The target is arsenate reductase from Pseudomonadota.

Target sequence: MSLVIYHNPRCSKSRATLALLQEKGHTPQVIEYLKEPLENSTILELARKLGVPVADMIRKTETPYQALGLASADESTLTCAICENPILLQRPIVATDKRAVIGRPPENVLSII

Starting nanobody, numbered sequentially rather than by an antibody scheme: QLQLVETGGGLVKPGGSLRLSCVVSGFTSPYIALAWVRQAPGKELEWVSSIYMLTGVPYYEDSVKGRFTISTDNAKNTLYLQMSSLKPEDTAVYYCARALWGPEGMEFTHWGQGTQVTVSS

Here is the predicted structure of the unmutated complex.
């Protein structure tokens, strides 16, 4: 099984999710999205795999959310905002070829492994 | 690729005013933030102010609030820093930079060459 985790090492739930995957015998590809921001196509693909609109992938408490007026933004604007402001991305996201989950709580990843 | 060029530095007396400019080119998205960051001799870099290009929403470090005003003229692709009530401790090289909000605060990726501001009698 090919697994990817979109990871923030300073986030406790992101660390706990990675640890759980490793405990279950997986070695996921780790993407630190704050250092290597995601492209538009990747964000849209993750939304499809999660089964949610891009708006549900956004941390609404982060400064860029208010600063860019994202509460009223369309999906294209939200997607571009995440690309240019990676802190907006909800994390961790764990993805396979076909599905993804947000590891909040970390145990959510058990549904796709 | 994003390029940033600062001008407007100089020598000014305490209490004086100065306006810095930063011309931005190679800009690919209106969703970026721009910042002024300064470095006094022998000191660490210090974030001064940031602004989002799209909305014009400004942010200021506490020590400059009420004295400095950041703004943009998007028609000219230019970022400004209007500095007033200048103090000797404002003496620094001032850089224009692309800014990101990171988990530990502001982070900066693209830098201009800097412009010297000296506040002295």
């Amino acid at each position: 099984m090919s697994l990817v985790i979109y990871h923030n090492p300073r986030c406790s739930k992101s660390r706990a999710t990675l640890a759980l995957l490793q405990e279950k015998g997986h070695t996921p590809q780790v993407i630190e999205y704050l250092k290597e921001p995601l492209e538009n196509s990747t964000i849209l693909e993750l939304a499809r795999k999660l089964g949610v609109p891009v708006a549900d992938m956004i941390r609404k408490t982060e400064t860029p959310y208010q600063a860019l007026g994202l509460a009223s933004a369309d999906e294209s604007t939200l997607t571009c905002a995440i690309c240019e402001n990676p802190i907006l991305l909800q994390r961790p996201i764990v993805a396979t070829d076909k599905r993804a989950v947000i590891g909040r709580p970390p145990e959510n990843v058990l549904s796709i492994i | 690729q994003l390029q940033l060029v600062e001008t407007g530095g100089g020598l000014v007396k305490p209490g004086g005013s100065l306006r810095l400019s930063c011309v931005v080119s190679g800009f690919t998205s209106p969703y970026i933030a721009l910042a002024w960051v300064r470095q006094a001799p022998g000191k660490e870099l210090e974030w001064v102010s940031s602004i989002y290009m799209l909305t014009g929403v400004p942010y200021y470090e506490d020590s400059v609030k009420g004295r400095f005003t950041i703004s943009t003229d998007n028609a000219k692709n230019t970022l400004y820093l209007q500095m007033s009530s200048l103090k000797p401790e404002d003496t620094a090289v001032y850089y224009c930079a692309r800014a990101l909000w990171g988990p530990e605060g502001m982070e900066f990726t693209h830098w201009g060459q800097g412009t010297q501001v000296t506040v002295s009698s």

The structures and the direction of every binding change are computational predictions, none confirmed by measurement.

## Candidate 1: M53W

The binder's Met53, in CDR2, makes no steady contact with the target. What happens when M53W puts a bulky aromatic ring there?

Result: The edit is predicted to boost binding, and this candidate becomes the current lead. Trp53 has no steady contact either, but the binder's Tyr31 now rests against target Leu68. The benefit may be indirect, through the way the loops settle.

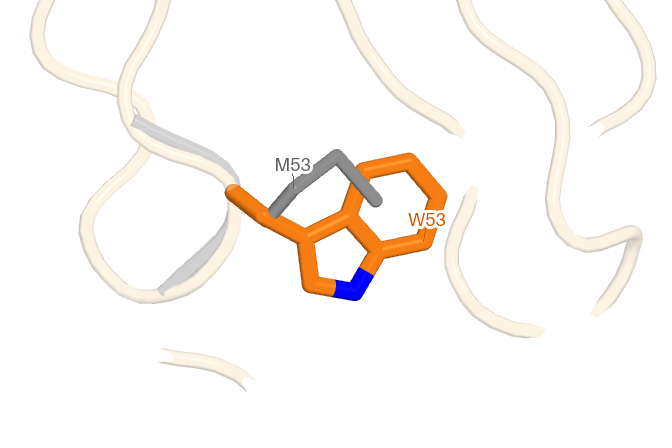
M53W, with the old side chain in gray and the new in orange; target residues, blue in other close-ups, are too distant to be drawn. Each close-up shows one of several predicted models, with close polar atoms joined by dashes; the description keeps to bonds found in a majority of the models.

## Candidate 2: Y59A

Tyr59 in CDR2 lies against target Thr63. What does cutting it back to a methyl group with Y59A do?

Result: The modelled interface deteriorates sharply, and the lead keeps Tyr59. The binder can no longer be placed on the target with confidence, so a supporting role for the ring is only an inference.

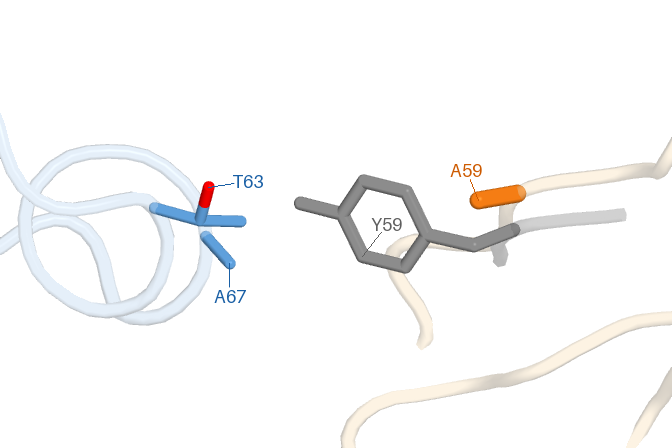
Y59A, shown with target Thr63 and Ala67.

## Candidate 3: P58A

Pro58, also in CDR2, has no consistent partner on the target. How does the alanine of P58A fare?

Result: It outperforms in silico, and P58A joins M53W in the current lead. Ala58 also lacks a steady partner, so contacts do not explain the gain. Removing proline's backbone constraint may let its neighbours sit more comfortably.

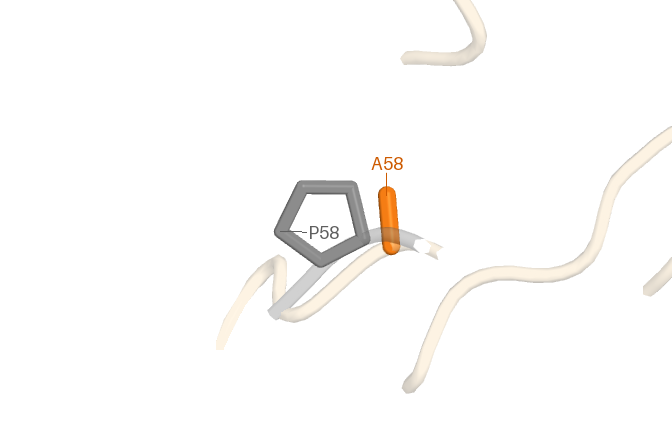
P58A, with no target residue near enough to be drawn.

## Candidate 4: Y59Q

Y59Q replaces the binder's ring beside target Thr63 with a flexible, polar amide. How does the interface respond?

Result: The edit is predicted to diminish binding and is dropped. Gln59 only grazes Thr63, which suggests that a slender side chain is a poor substitute for a broad, flat face.

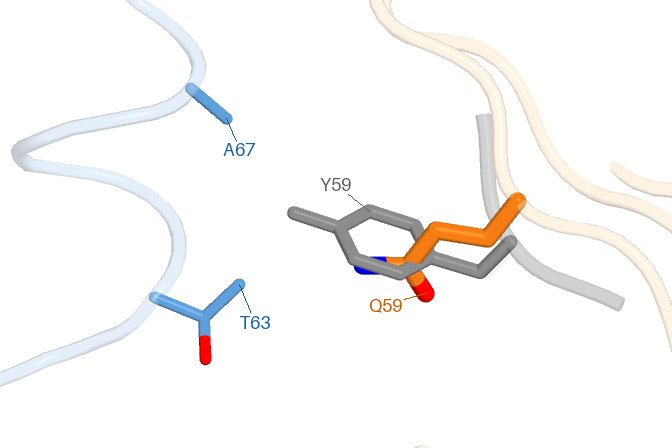
Y59Q, shown with target Thr63 and Ala67.

## Candidate 5: Y52F

In the current lead, Tyr52 of CDR2 sits against Pro64, Ala67 and Leu68 on a target helix. What follows when Y52F removes only its hydroxyl?

Result: The modelled interface improves greatly, and the lead takes on Y52F. Phe52 touches the same residues. The hydroxyl hydrogen-bonds to target Asn85 in the starting design, but that bond is already absent before this edit. A plain ring probably suits the nonpolar patch because it avoids burying an unpaired polar group.

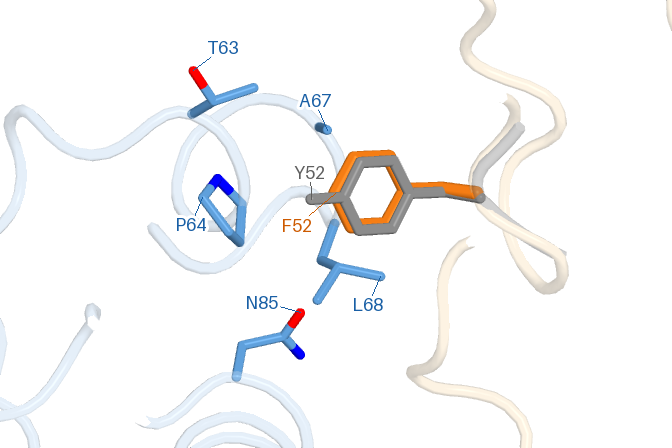
Y52F among target Thr63, Pro64, Ala67, Leu68 and Asn85.

## Candidate 6: P103Y

Pro103 in CDR3 touches target Arg10, Leu34 and Ile87. What does the much larger side chain of P103Y bring?

Result: Predicted binding is about the same, so the lead keeps proline. Tyr103 spreads over target Asn8, Pro9, Arg10, Leu34 and Lys35 and hydrogen-bonds to Glu32, while the binder's Trp101 takes over the contact with Ile87. The added contacts may be offset by the loss of proline's rigidity or the cost of stripping water from polar groups.

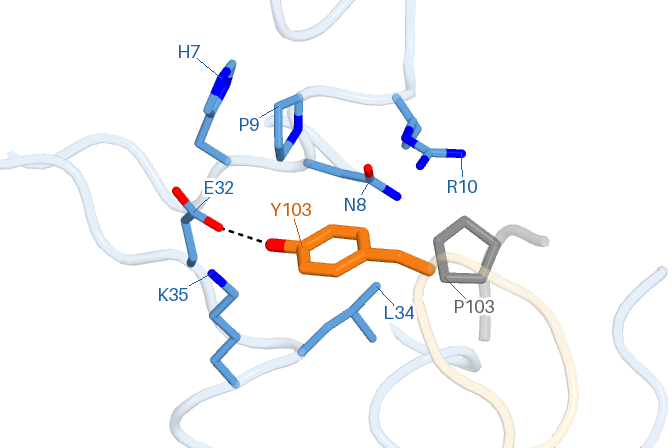
P103Y with nearby target residues including Asn8, Pro9, Arg10, Glu32, Leu34 and Lys35.

## Candidate 7: R98Y

Arg98 in CDR3 forms a salt bridge with target Glu84 and a hydrogen bond to its backbone. How does the tyrosine of R98Y compare?

Result: It underperforms in silico, and Arg98 stays. Tyr98 does hydrogen-bond to Glu84, but the salt bridge is gone. A neutral hydroxyl seems to offer this acidic residue less than a positive charge does.

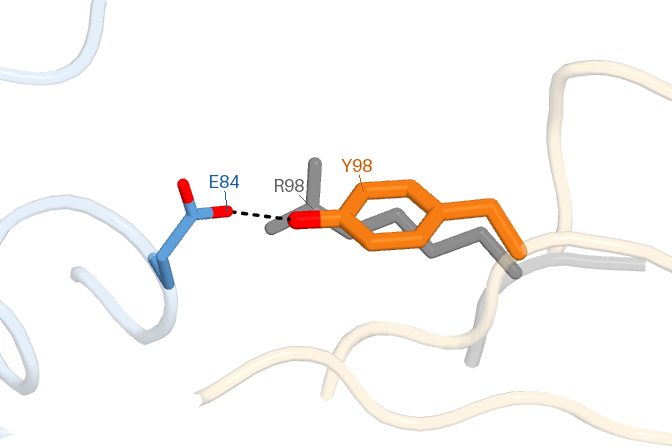
R98Y beside target Glu84.

## Candidate 8: Y31N

Tyr31 in CDR1 lies across target Leu68, Thr77, Cys80, Ala81 and Glu84, hydrogen-bonds to Thr77, and makes a backbone hydrogen bond to Asn85. What happens with the smaller, polar side chain of Y31N?

Result: The edit is predicted to diminish binding severely and is not kept. Asn31 retains the backbone bond and still touches Ala81 and Glu84, but loses Leu68, Thr77 and Cys80. The binder's Tyr59 also leaves target Thr63. Asparagine is probably too short to span this helical surface.

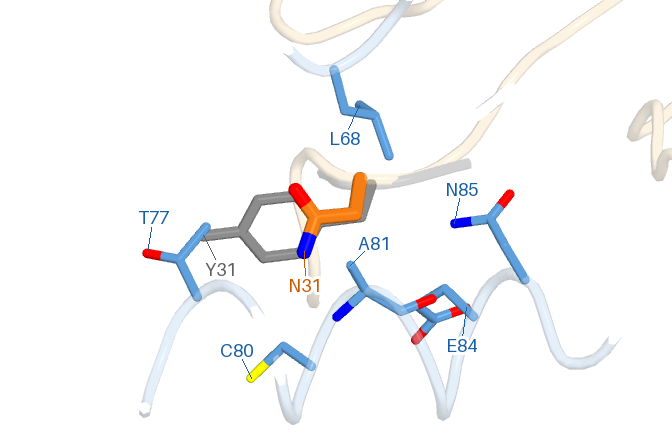
Y31N with target Leu68, Thr77, Cys80, Ala81, Glu84 and Asn85.

## Candidate 9: T28K

Thr28 in CDR1 only brushes target Glu84. What is the effect of placing a positive charge near that acid with T28K?

Result: The candidate performs about level with the current lead in silico, and the lead is unchanged. Lys28 is just as peripheral and forms no salt bridge. Elsewhere, the binder's Ser29 gains a hydrogen bond to Glu84, and its Tyr59 loses target Thr63. Merely being near an opposite charge appears to add little.

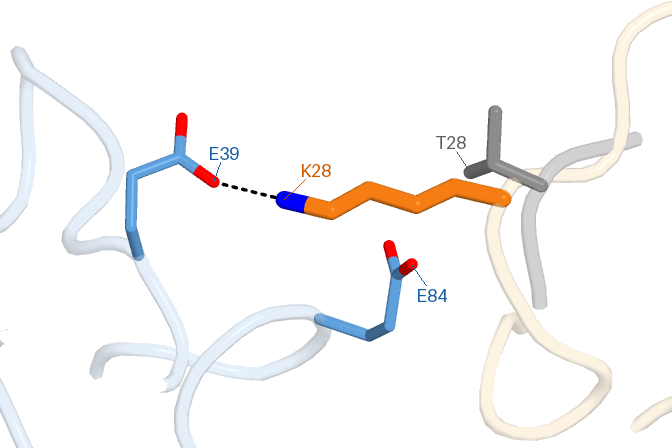
T28K, shown with target Glu39 and Glu84.

## Candidate 10: R98I

R98I exchanges the binder's charged partner for target Glu84 for a branched hydrocarbon. How does that play out?

Result: The modelled interface deteriorates, and the edit is set aside. Ile98 makes no lasting contact with the target. It can supply neither the salt bridge nor the hydrogen bond to Glu84's backbone, which likely accounts for the decline.

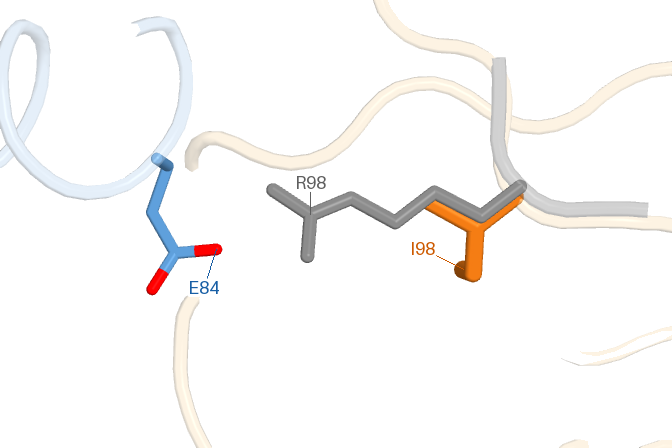
R98I, shown with target Glu84.

## Candidate 11: F52L

The binder's Phe52 covers target Pro64, Ala67 and Leu68. What if F52L keeps the position hydrophobic but removes the ring?

Result: The candidate underperforms by a wide margin in silico, so Phe52 remains. No reliable bound arrangement emerges, leaving no new contacts to interpret. Hydrophobicity alone seems insufficient here, and the ring's size or flatness may matter.

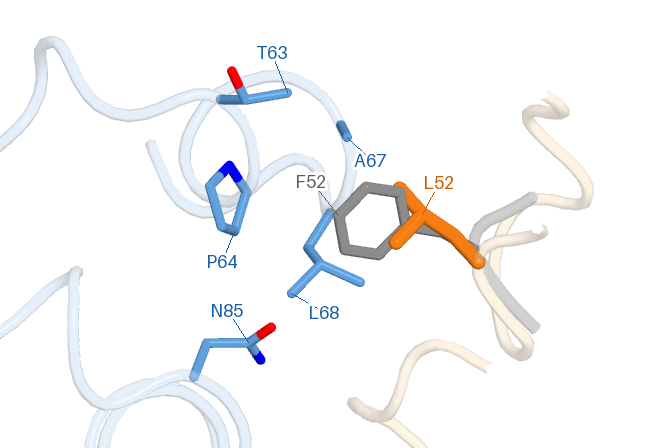
F52L among target Thr63, Pro64, Ala67, Leu68 and Asn85.

## Candidate 12: F52V

F52V puts a compact, branched side chain where the binder's ring meets target Pro64, Ala67 and Leu68. How does valine do?

Result: Predicted binding is greatly diminished, and the lead stands. Val52 reaches only Leu68. Its binder neighbours rearrange their contacts: Leu54 picks up target Leu68 and Trp101 picks up Ala67 and Asn85, while Val57 loses Ala67 and Tyr59 loses Thr63. These shifts apparently cannot make up for the space the ring leaves.

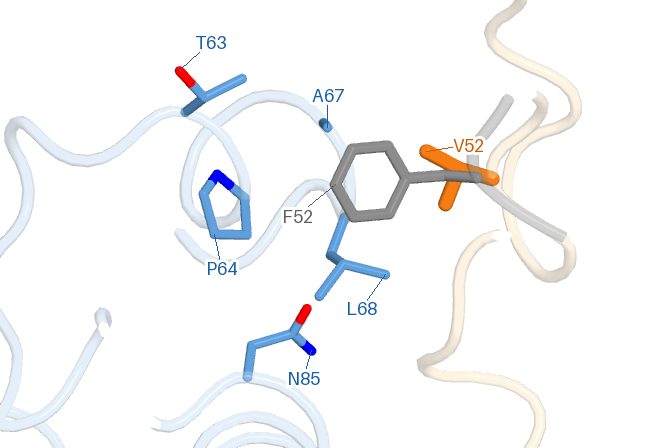
F52V with target Thr63, Pro64, Ala67, Leu68 and Asn85.

## Candidate 13: R98L

Leucine branches farther from the backbone than isoleucine. What happens when R98L uses it in place of the arginine that pairs with target Glu84?

Result: The edit is predicted to diminish binding and is not carried forward. Leu98 finds no steady hold on the target. The matching outcomes for leucine and isoleucine point to the missing polar interactions more than to the branching.

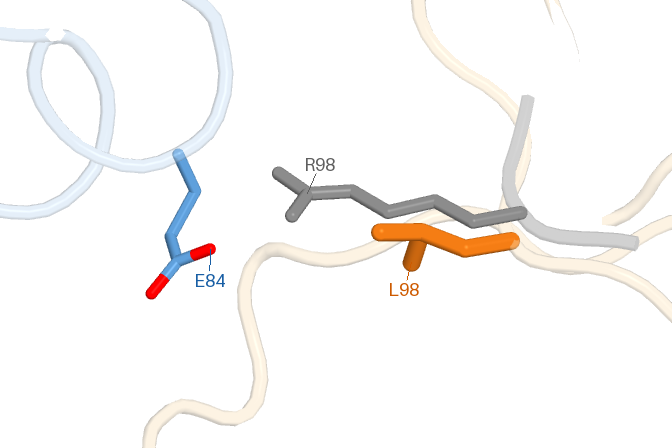
R98L, shown with target Glu84.

## Candidate 14: W101F

Trp101 in CDR3 leans on target Thr63 and Pro64. What comes of trading its double ring for a single one with W101F?

Result: The modelled interface holds roughly steady, and the lead retains Trp101. Phe101 meets the same residues, so a single ring seems to supply the surface that this contact uses.

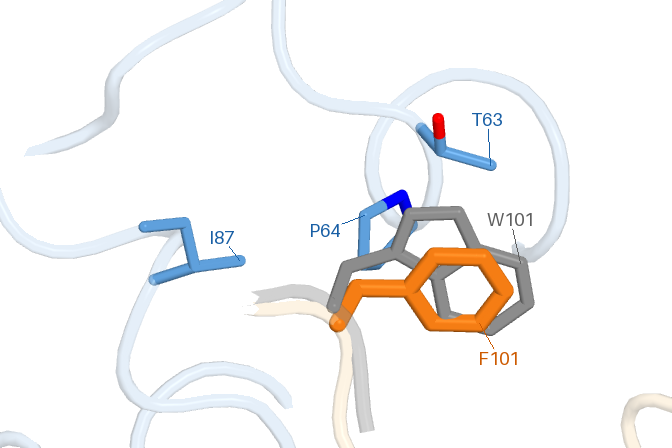
W101F with target Thr63, Pro64 and Ile87.

## Candidate 15: R98S

R98S puts a small hydrogen-bonding side chain in place of the arginine that grips target Glu84. How does serine fare?

Result: It underperforms in silico, leaving the lead as it is. Ser98 has no stable target contact. Although polar, serine is uncharged and probably too short to reach Glu84.

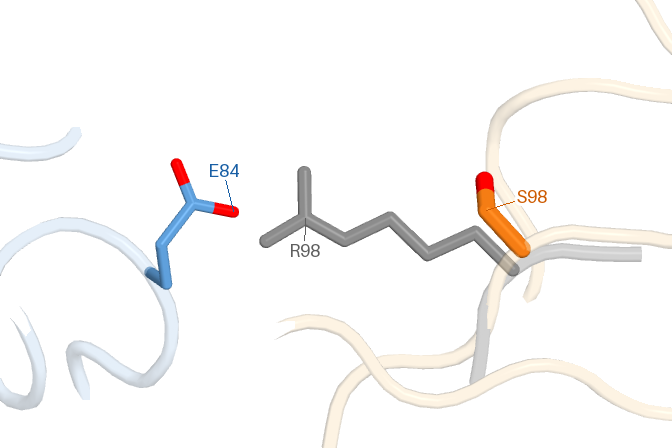
R98S, shown with target Glu84.

## Candidate 16: Y59F

The binder's Tyr59 rests on target Thr63. What changes when Y59F removes the hydroxyl and leaves the ring?

Result: Predicted binding is essentially unchanged, and Tyr59 stays. Phe59 keeps the Thr63 contact. Taken with alanine and glutamine, this suggests that the ring matters and the hydroxyl is dispensable. The Thr63 contact may not be the whole reason, since T28K loses it at no evident net cost.

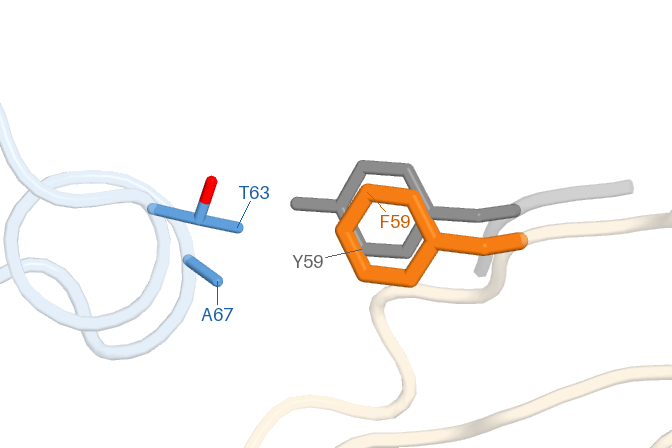
Y59F, shown with target Thr63 and Ala67.

## Candidate 17: Y31G

The binder's Tyr31 meets target Leu68, Thr77, Cys80, Ala81 and Glu84, and its backbone bonds to Asn85. What happens when Y31G removes the side chain entirely?

Result: The modelled interface deteriorates markedly, and the edit is dropped. Gly31 keeps only the backbone bond. The binder's Ile32 loses target Glu84 and its Tyr59 loses Thr63, although Ser29 gains a hydrogen bond to Glu84. As with asparagine, the backbone bond survives, so the likely cause is the missing tyrosine side chain, perhaps compounded by glycine's flexibility.

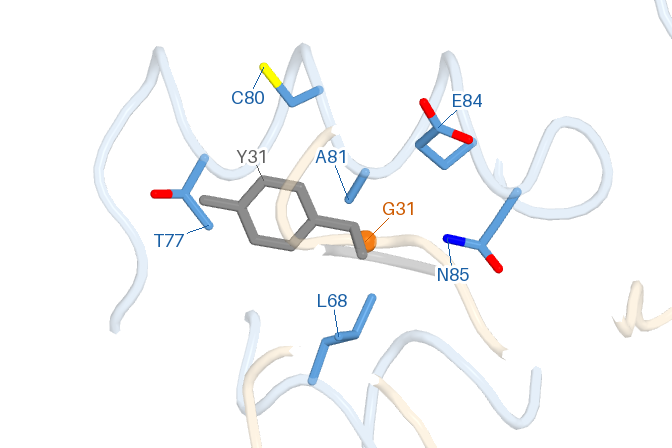
Y31G with target Leu68, Thr77, Cys80, Ala81, Glu84 and Asn85.

## The best design

The best design carries M53W + P58A + Y52F. It far outperforms the start in silico, and its interface is predicted with confidence.

Final sequence: QLQLVETGGGLVKPGGSLRLSCVVSGFTSPYIALAWVRQAPGKELEWVSSIFWLTGVAYYEDSVKGRFTISTDNAKNTLYLQMSSLKPEDTAVYYCARALWGPEGMEFTHWGQGTQVTVSS

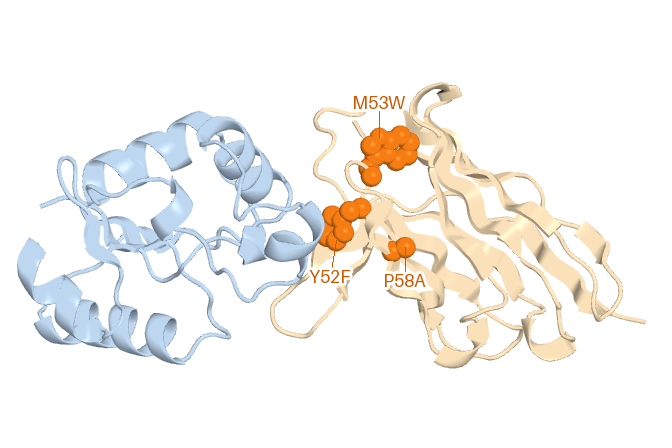
The whole final complex, with the target in pale blue, the binder in pale orange and the side chains that differ from the start as orange spheres.

## What this target wants from a binder

The predictions favor aromatic rings against the target's helices. At binder position 52, phenylalanine suits the nonpolar patch of target Pro64, Ala67 and Leu68 far better than tyrosine, leucine or valine. Position 31 favors tyrosine, which spans target Leu68 and the helical surface from Thr77 to Glu84. Position 59 accepts tyrosine or phenylalanine beside target Thr63, and position 101 accepts tryptophan or phenylalanine against Thr63 and Pro64.

They also favor charges that reach their partners. The binder's Arg98, paired with target Glu84, outperforms every replacement tried. Its Glu104 forms a salt bridge with target Arg10, though no edit tests that pair. Away from direct contact, the binder does better with Trp53 and Ala58, possibly because they shape CDR2.

The modelled outcomes argue against smaller, nonaromatic residues at binder positions 31, 52 and 59, a hydroxyl on the ring at 52, and an uncharged residue at 98. Extra bulk at 103 and a peripheral positive charge at 28 bring no predicted gain.